The target is a DUF3617 family protein from Sphingosinicella.

Target sequence: MLVTILAAAVLPAGAHAAGKSLWTTTGAIVSVNGPGVDAATKKLLISTPINHSVCAIKAPGDSEVKAAIGAAFGTCKYSRFTVRLGRVEAAAKCTGGSYGDASIAFVGTYNGTFYKGSNTSVFKTKTGDMTVRSNVNGRITGTC

Starting binder: MEEIELKVKISKDVTISLVLKPSGEVELVVELKNYLLQTPVGYFGPGVSKKEIKRVLKKLLKILKKRYKKLKAEQ

Backbone model:
């Protein structure tokens, strides 16, 4: 029963700083392309729902959603991040330490407590680039 | 919380893992010959015992292994 893991969410106890929000992102991988990625691996990833949470400091538009969008990729340095009239466009280079570098591009919508959009991640490998596309949505699900 | 990793080798070149991060986040990791693919798939809040977490992750890993082998046979 996959629902048990995905539904076993328990919000972190205790807000340690005023204004921190717990953002939960859910979604799906829609494609994985790269050298040496076989069809079974692609289908497994596509069929496994994305689910992660991050504790972000409550802040005007771009800081909070920026943390939420980038959290799965480690430490991100954005070359573009705009939030205007409910639209988010972002591009970043991210480092996750032991997994190597990724470039991400996100396009979507944001209303202060909810975002929805498409992400493209490119991971560089010795044999070529691996591109992962996903559709995600995130919302504030608590405080932390 | 301490990190937990459960893995199963599917073939010479493919390993599937479930990794619990200190934050409580759970990642599915597919290790291929030349790189790792990871995706967050869930989380455990504070107060869930290590024994219970391992039991749930072992069950999920068996499901993912079975699904992968079925998908492999279909290609």
């Amino acid at each position: 029963m996959l629902v048990t893991i995905l539904a076993a969410a328990v919000l972190p106890a205790g807000a340690h700083a005023a204004g921190k929000s717990l953002w939960t992102t859910t979604g799906a991988i829609v494609s994985v392309n790269g050298p040496g990625v076989d069809a079974a691996t692609k289908k497994l990833l596509i069929s496994t729902p994305i689910n992660h949470s991050v504790c972000a400091i409550k802040a005007p538009g771009d800081s909070e959603v920026k943390a939420a969008i980038g959290a799965a990729f480690g430490t991100c340095k954005y070359s573009r991040f705009t939030v205007r009239l409910g639209r988010v466009e972002a591009a970043a280079k991210c480092t996750g330490g032991s997994y190597g570098d990724a470039s991400i591009a996100f396009v979507g919508t944001y209303n202060g407590t909810f975002y929805k959009g498409s992400n493209t991640s490119v991971f560089k490998t010795k044999t070529g680039d691996m591109t992962v596309r996903s559709n995600v949505n995130g919302r504030i699900t608590g405080t932390c | 919380m301490e990190e937990i990793e459960l893995k199963v080798k599917i073939s010479k070149d493919v390993t599937i893992s479930l990794v619990l991060k200190p934050s409580g986040e759970v990642e599915l990791v597919v290790e291929l010959k030349n790189y790792l693919l990871q995706t967050p798939v869930g989380y455990f809040g504070p107060g869930v015992s290590k024994k219970e977490i391992k039991r749930v992750l072992k069950k999920l890993l068996k499901i993912l292994k079975k699904r992968y082998k079925k998908l492999k046979a279909e290609q």

All structures and outcomes here are computed predictions, untested by experiment.

Problem: Tell me whether the binder variant with G42N, P46W and L60W gains or loses predicted affinity for the target.

Solution: Neither; predicted affinity is about unchanged, so the starting binder remains the template, the best design so far. Strand position 42 still hydrogen-bonds to target N51 through the backbone, which asparagine can do as well as glycine. Loop W46 finds no steady partner, and helical W60 only grazes target T48.

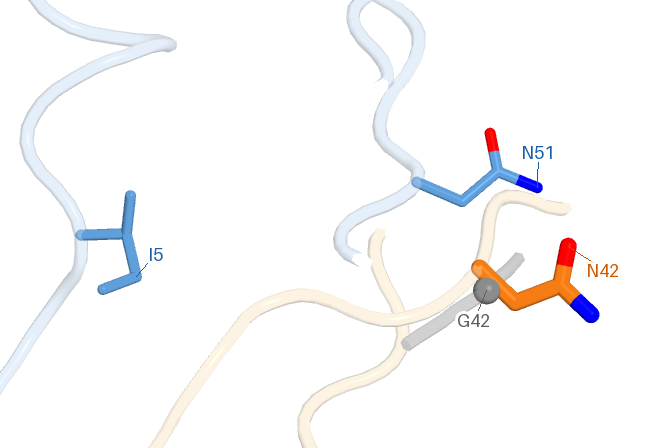
G42N near target I5 and N51, with the old side chain gray, the new one orange and target residues blue. In every panel, a dashed line is a polar contact in that particular model; only those that persist from model to model count as bonds in the text.

Problem: Might the G42P, Y43Q, Y68K variant be expected to bind more poorly?

Solution: Yes, far poorer binding is expected, and no reliable complex emerges. Proline lacks the backbone NH for strand pairing with target N51, while lysine replaces a helical tyrosine that hydrogen-bonds to target D38 and rests against A40, T41 and L44. Either could be responsible, as could losing binder Y43 beside target S53.

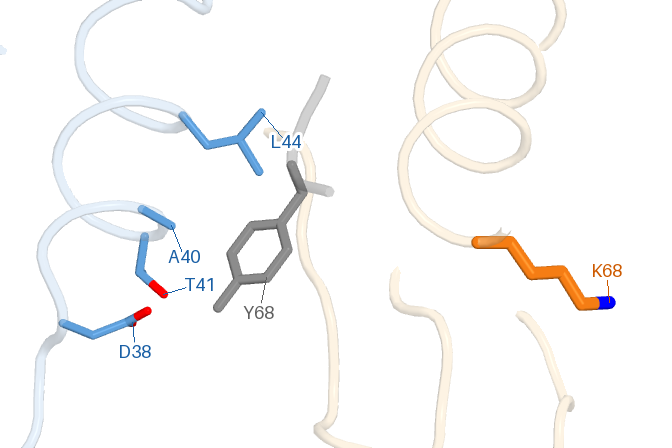
Y68K, laid onto the template's pose, with target D38, A40, T41 and L44.

Problem: What's the predicted effect of E25I on binding?

Solution: Positive. This strand position gives up a hydrogen bond to the backbone of target S53, keeps H52 and adds V54, while binder Y43 also reaches target H52. Nonpolar packing seems to suit this patch better than a charge, and E25I joins the template.

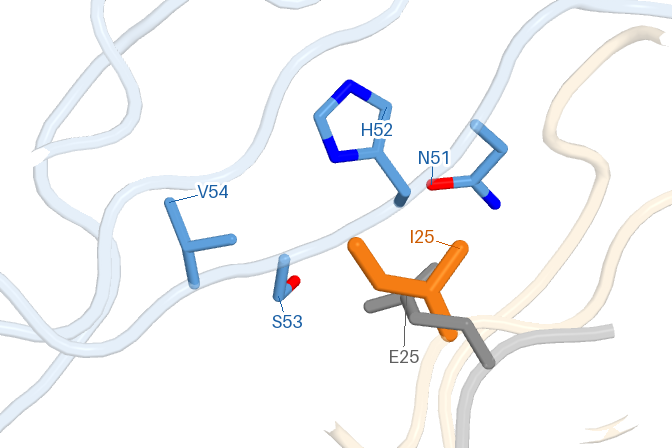
E25I beside target N51, H52, S53 and V54.

Problem: Is complex formation favoured or disfavoured by P46R?

Solution: Neither; modelled formation is essentially unaffected. Like proline and tryptophan, arginine makes no lasting target contact from this loop, so the template keeps P46.

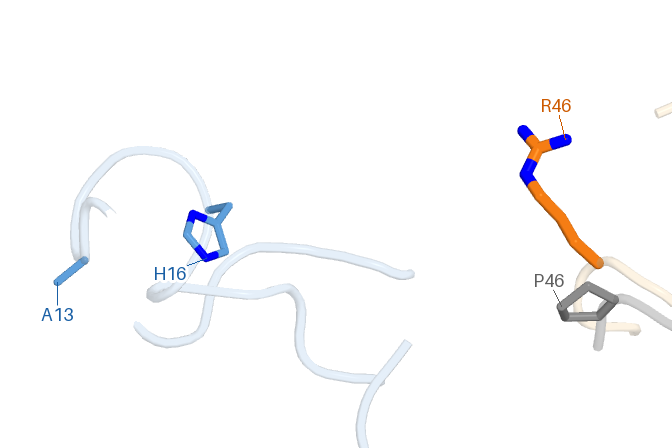
P46R with target A13 and H16.

Problem: Tell me whether the Q38K variant gains or loses predicted affinity.

Solution: It gains predicted affinity and becomes the template. On the pairing strand, glutamine touches target M1, L2 and Y99, hydrogen-bonding to M1 and Y99; lysine retains only the packing against Y99. A positive charge may suit that aromatic ring, but the contacts alone do not explain the gain.

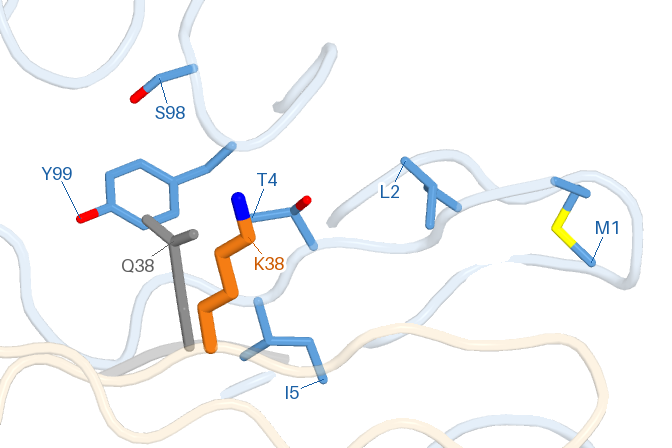
Q38K among target M1, L2, T4, I5, S98 and Y99.

Problem: Might the I16W variant be expected to bind more poorly?

Solution: Yes, much poorer binding is expected. From its strand, tryptophan presses against target L44, which isoleucine only brushes, but binder L28 loses target T48 and binder Q75 loses its hydrogen bond to target A39. The bulky ring probably disturbs the surrounding fit, and I16 stays.

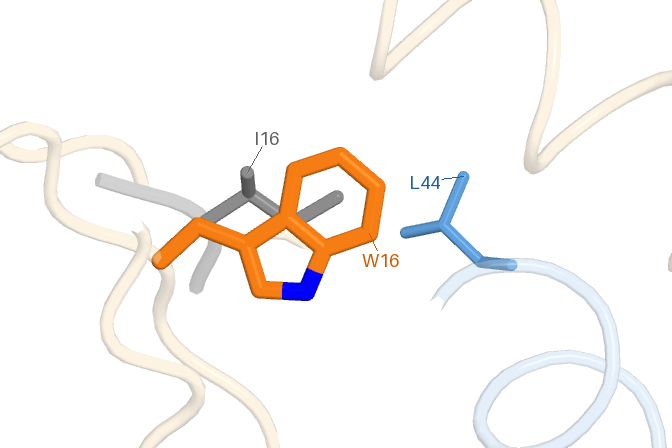
I16W beside target L44.

Problem: What's the predicted effect of V30S on binding?

Solution: Negative, and strongly so, with no dependable placement on the target. Valine, which stays, lies lightly against target T41, L44 and L45. A small polar serine may leave this largely hydrophobic space unfilled or destabilise its own strand.

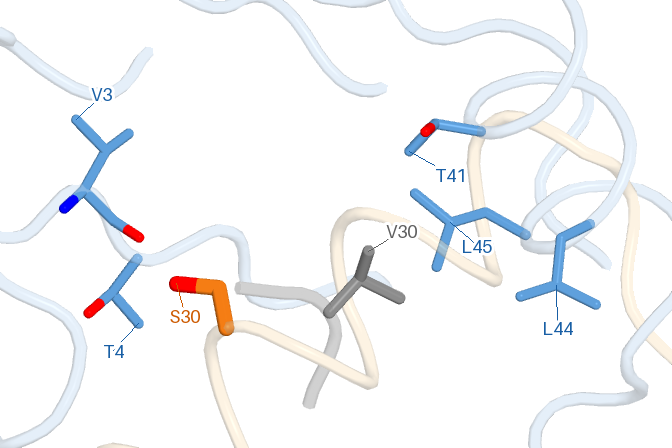
V30S, laid onto the template's pose, with target V3, T4, T41, L44 and L45.

Problem: Is complex formation favoured or disfavoured by L36V?

Solution: Favoured, by prediction, and the substitution is carried forward. Leucine on the pairing strand skims target L2, whereas valine has no steady target contact, so the interface offers no clear explanation.

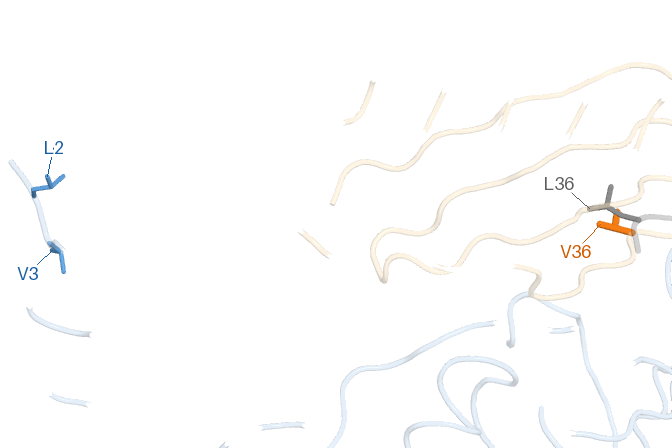
L36V near target L2 and V3.

Problem: Does the I10A, L32K, L60R variant gain or lose predicted affinity?

Solution: It gains predicted affinity, and all three substitutions enter the template. Strand residue L32 hardly reaches target G36 and T41, while lysine hydrogen-bonds to the G36 backbone; binder V30 also settles against target T41. Positions 10 and 60 stay off the interface, but this round cannot assign the credit.

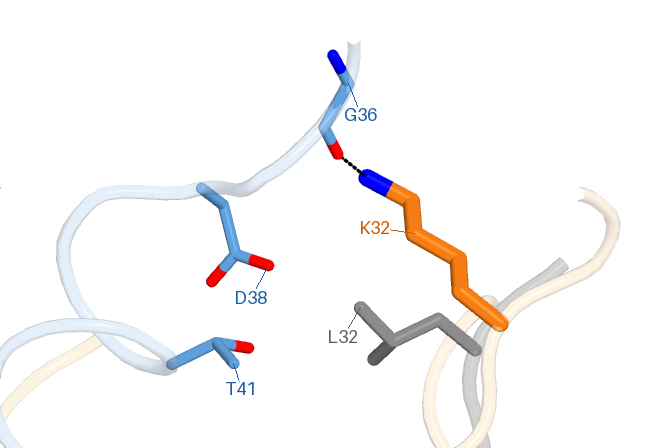
L32K with target G36, D38 and T41.

Problem: Might the R67E variant be expected to bind more poorly?

Solution: No; predicted binding is similar, and R67 stays. Both side chains lean from the helix onto target L44, suggesting that their carbon stems matter more than their charge.

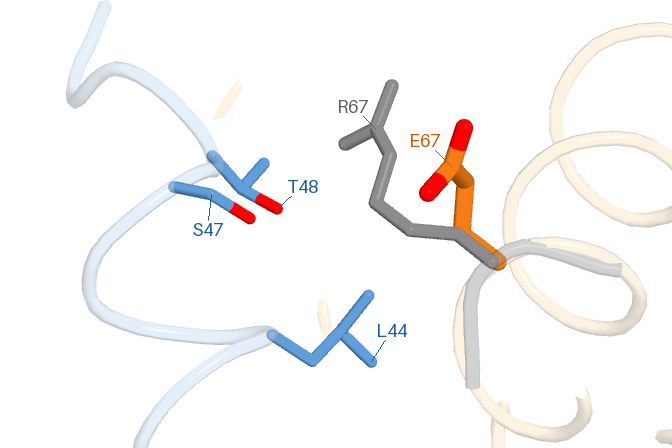
R67E near target L44, S47 and T48.

Problem: What's the predicted effect of V30M on binding?

Solution: Neutral. Methionine keeps valine's contact with target T41 and extends to L44 and L45, without evident benefit, so V30 stays. Given the serine result, this position appears to need hydrophobicity more than reach.

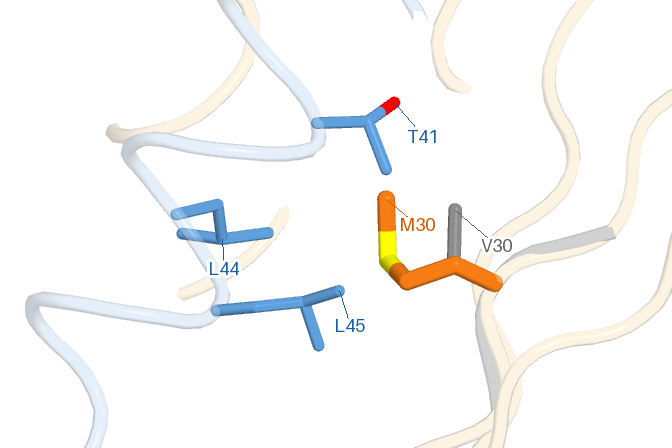
V30M facing target T41, L44 and L45.

Problem: Is complex formation favoured or disfavoured by K72R?

Solution: Neither; computed formation is about the same. Both long, positive side chains meet target A40 from the helix, and the template keeps lysine.

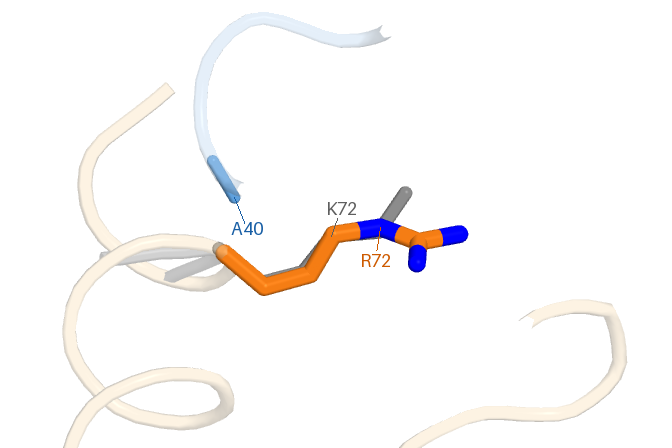
K72R beside target A40.

Problem: Tell me whether the Q75M variant gains or loses predicted affinity.

Solution: Neither; predicted affinity holds roughly level, and Q75 remains. The binder's terminal residue still touches target A39 but loses hydrogen bonds to the A39 and A40 backbone. Such bonds at a chain end may be worth little.

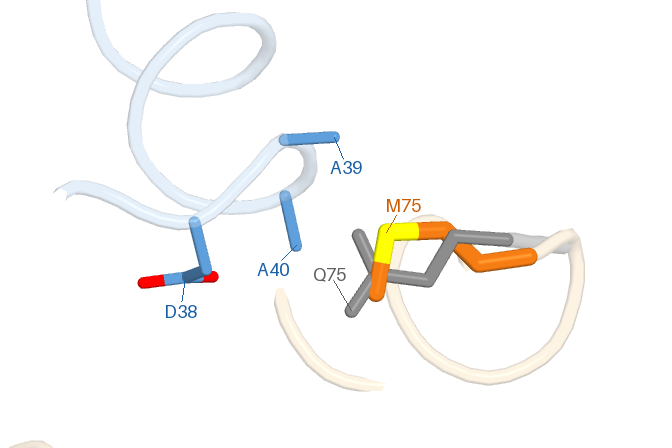
Q75M with target D38, A39 and A40.

Problem: Might the V30M, L71N, Q75M variant be expected to bind more poorly?

Solution: No; similar binding is expected, and the template stands. The methionines behave as they do singly. On the helix, N71 keeps target A40 and K43 and trades leucine's contact with L44 for a hydrogen bond to the A40 backbone, perhaps an even exchange.

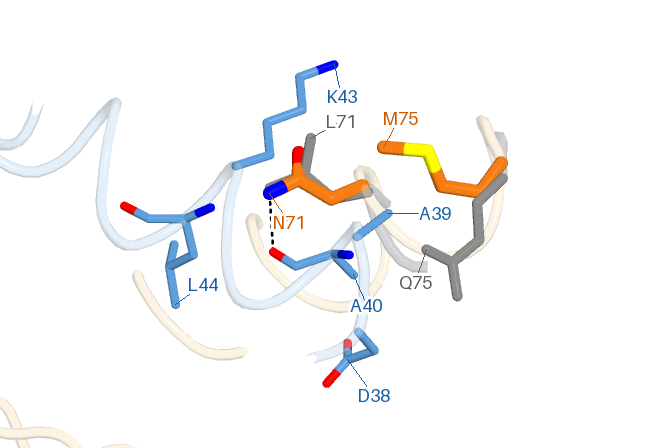
L71N and Q75M with target D38, A39, A40, K43 and L44.

Problem: How is L71R predicted to affect binding?

Solution: Neutrally. Arginine likewise keeps target A40 and K43 and loses L44, this time hydrogen-bonding to target S47. L71 stays, though the site seems to tolerate polar residues that find a partner.

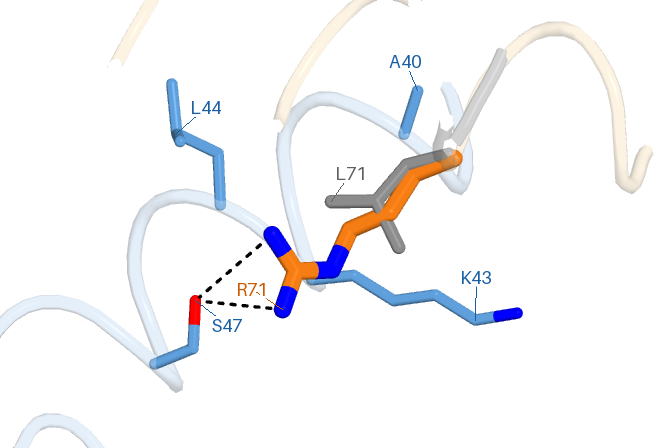
L71R among target A40, K43, L44 and S47.

Problem: Is complex formation favoured or disfavoured by Y35N, K38W and Y43L together?

Solution: Strongly disfavoured, by prediction, so none is kept. Along the pairing strand, position 35 leaves target V37 to touch M130 and hydrogen-bond with T125 and T127. Position 38 adds target M1 to Y99, position 43 loses target H52, and binder K32 loses its bond to target G36. The new contacts apparently cannot compensate, though this round isolates no single cause.

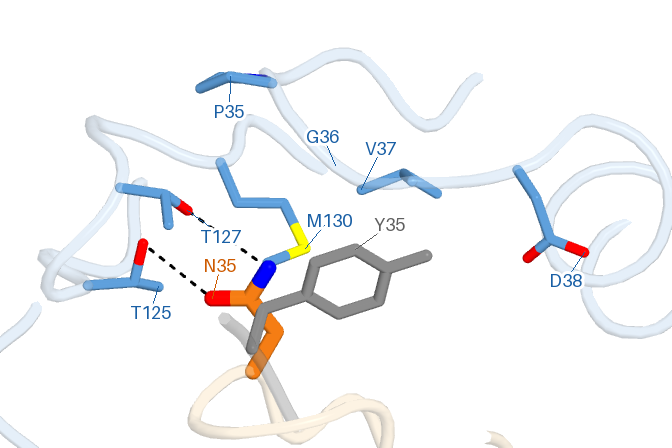
Y35N with target P35, G36, V37, D38, T125, T127 and M130.

Problem: Does the variant with Y43L alone gain or lose predicted affinity?

Solution: It loses predicted affinity, so Y43 stays. Leucine keeps target S53 but not H52, and binder E27 and P40 lose target S98. The aromatic ring probably fits the histidine better. The loss is smaller than in the previous round, suggesting that Y35N, K38W or both add harm there.

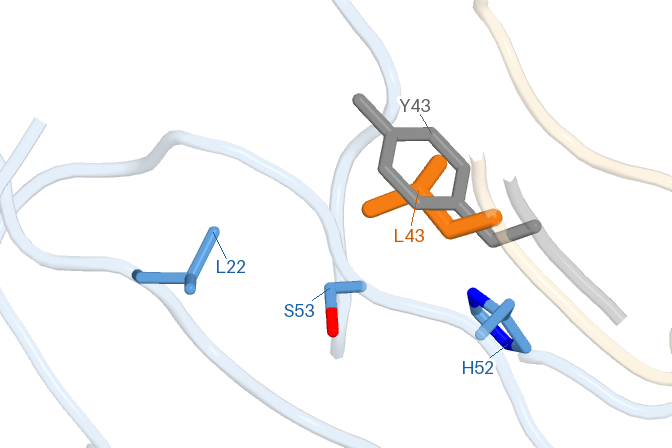
Y43L near target L22, H52 and S53.

The best design overall carries I10A, E25I, L32K, L36V, Q38K and L60R, and is predicted to bind far better than the start, with a confidently modelled interface.

Final binder: MEEIELKVKASKDVTISLVLKPSGIVELVVEKKNYVLKTPVGYFGPGVSKKEIKRVLKKRLKILKKRYKKLKAEQ

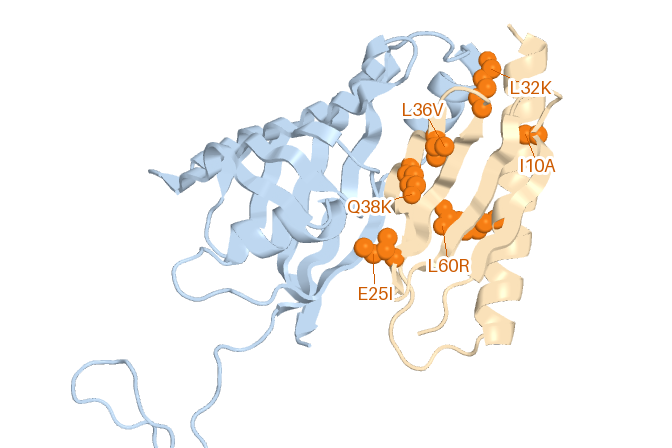
The final complex, with the target pale blue, the binder pale orange and side chains that differ from the start as orange spheres.

For this target, the predictions favour a binder strand whose residues 40 to 42 pair with the backbone of target N51. Around it they favour nonpolar I25 and aromatic Y43 against target H52, lysine at 38 against target Y99, and a hydrophobic residue at 30 near target T41. Valine is preferred to leucine at 36, and K32 may help by bonding to target G36. The best design also retains Y35 on target V37, L37 on target L45 and M130, and helical Y68 spanning target D38, A40 and L44, though none is tested alone.

Binder positions 46, 67, 71, 72 and 75 tolerate the substitutions tried. The predictions argue against tryptophan at 16, serine at 30 and leucine at 43, and, less certainly because they come in combinations, against proline at 42 or replacing the tyrosines at 35 and 68.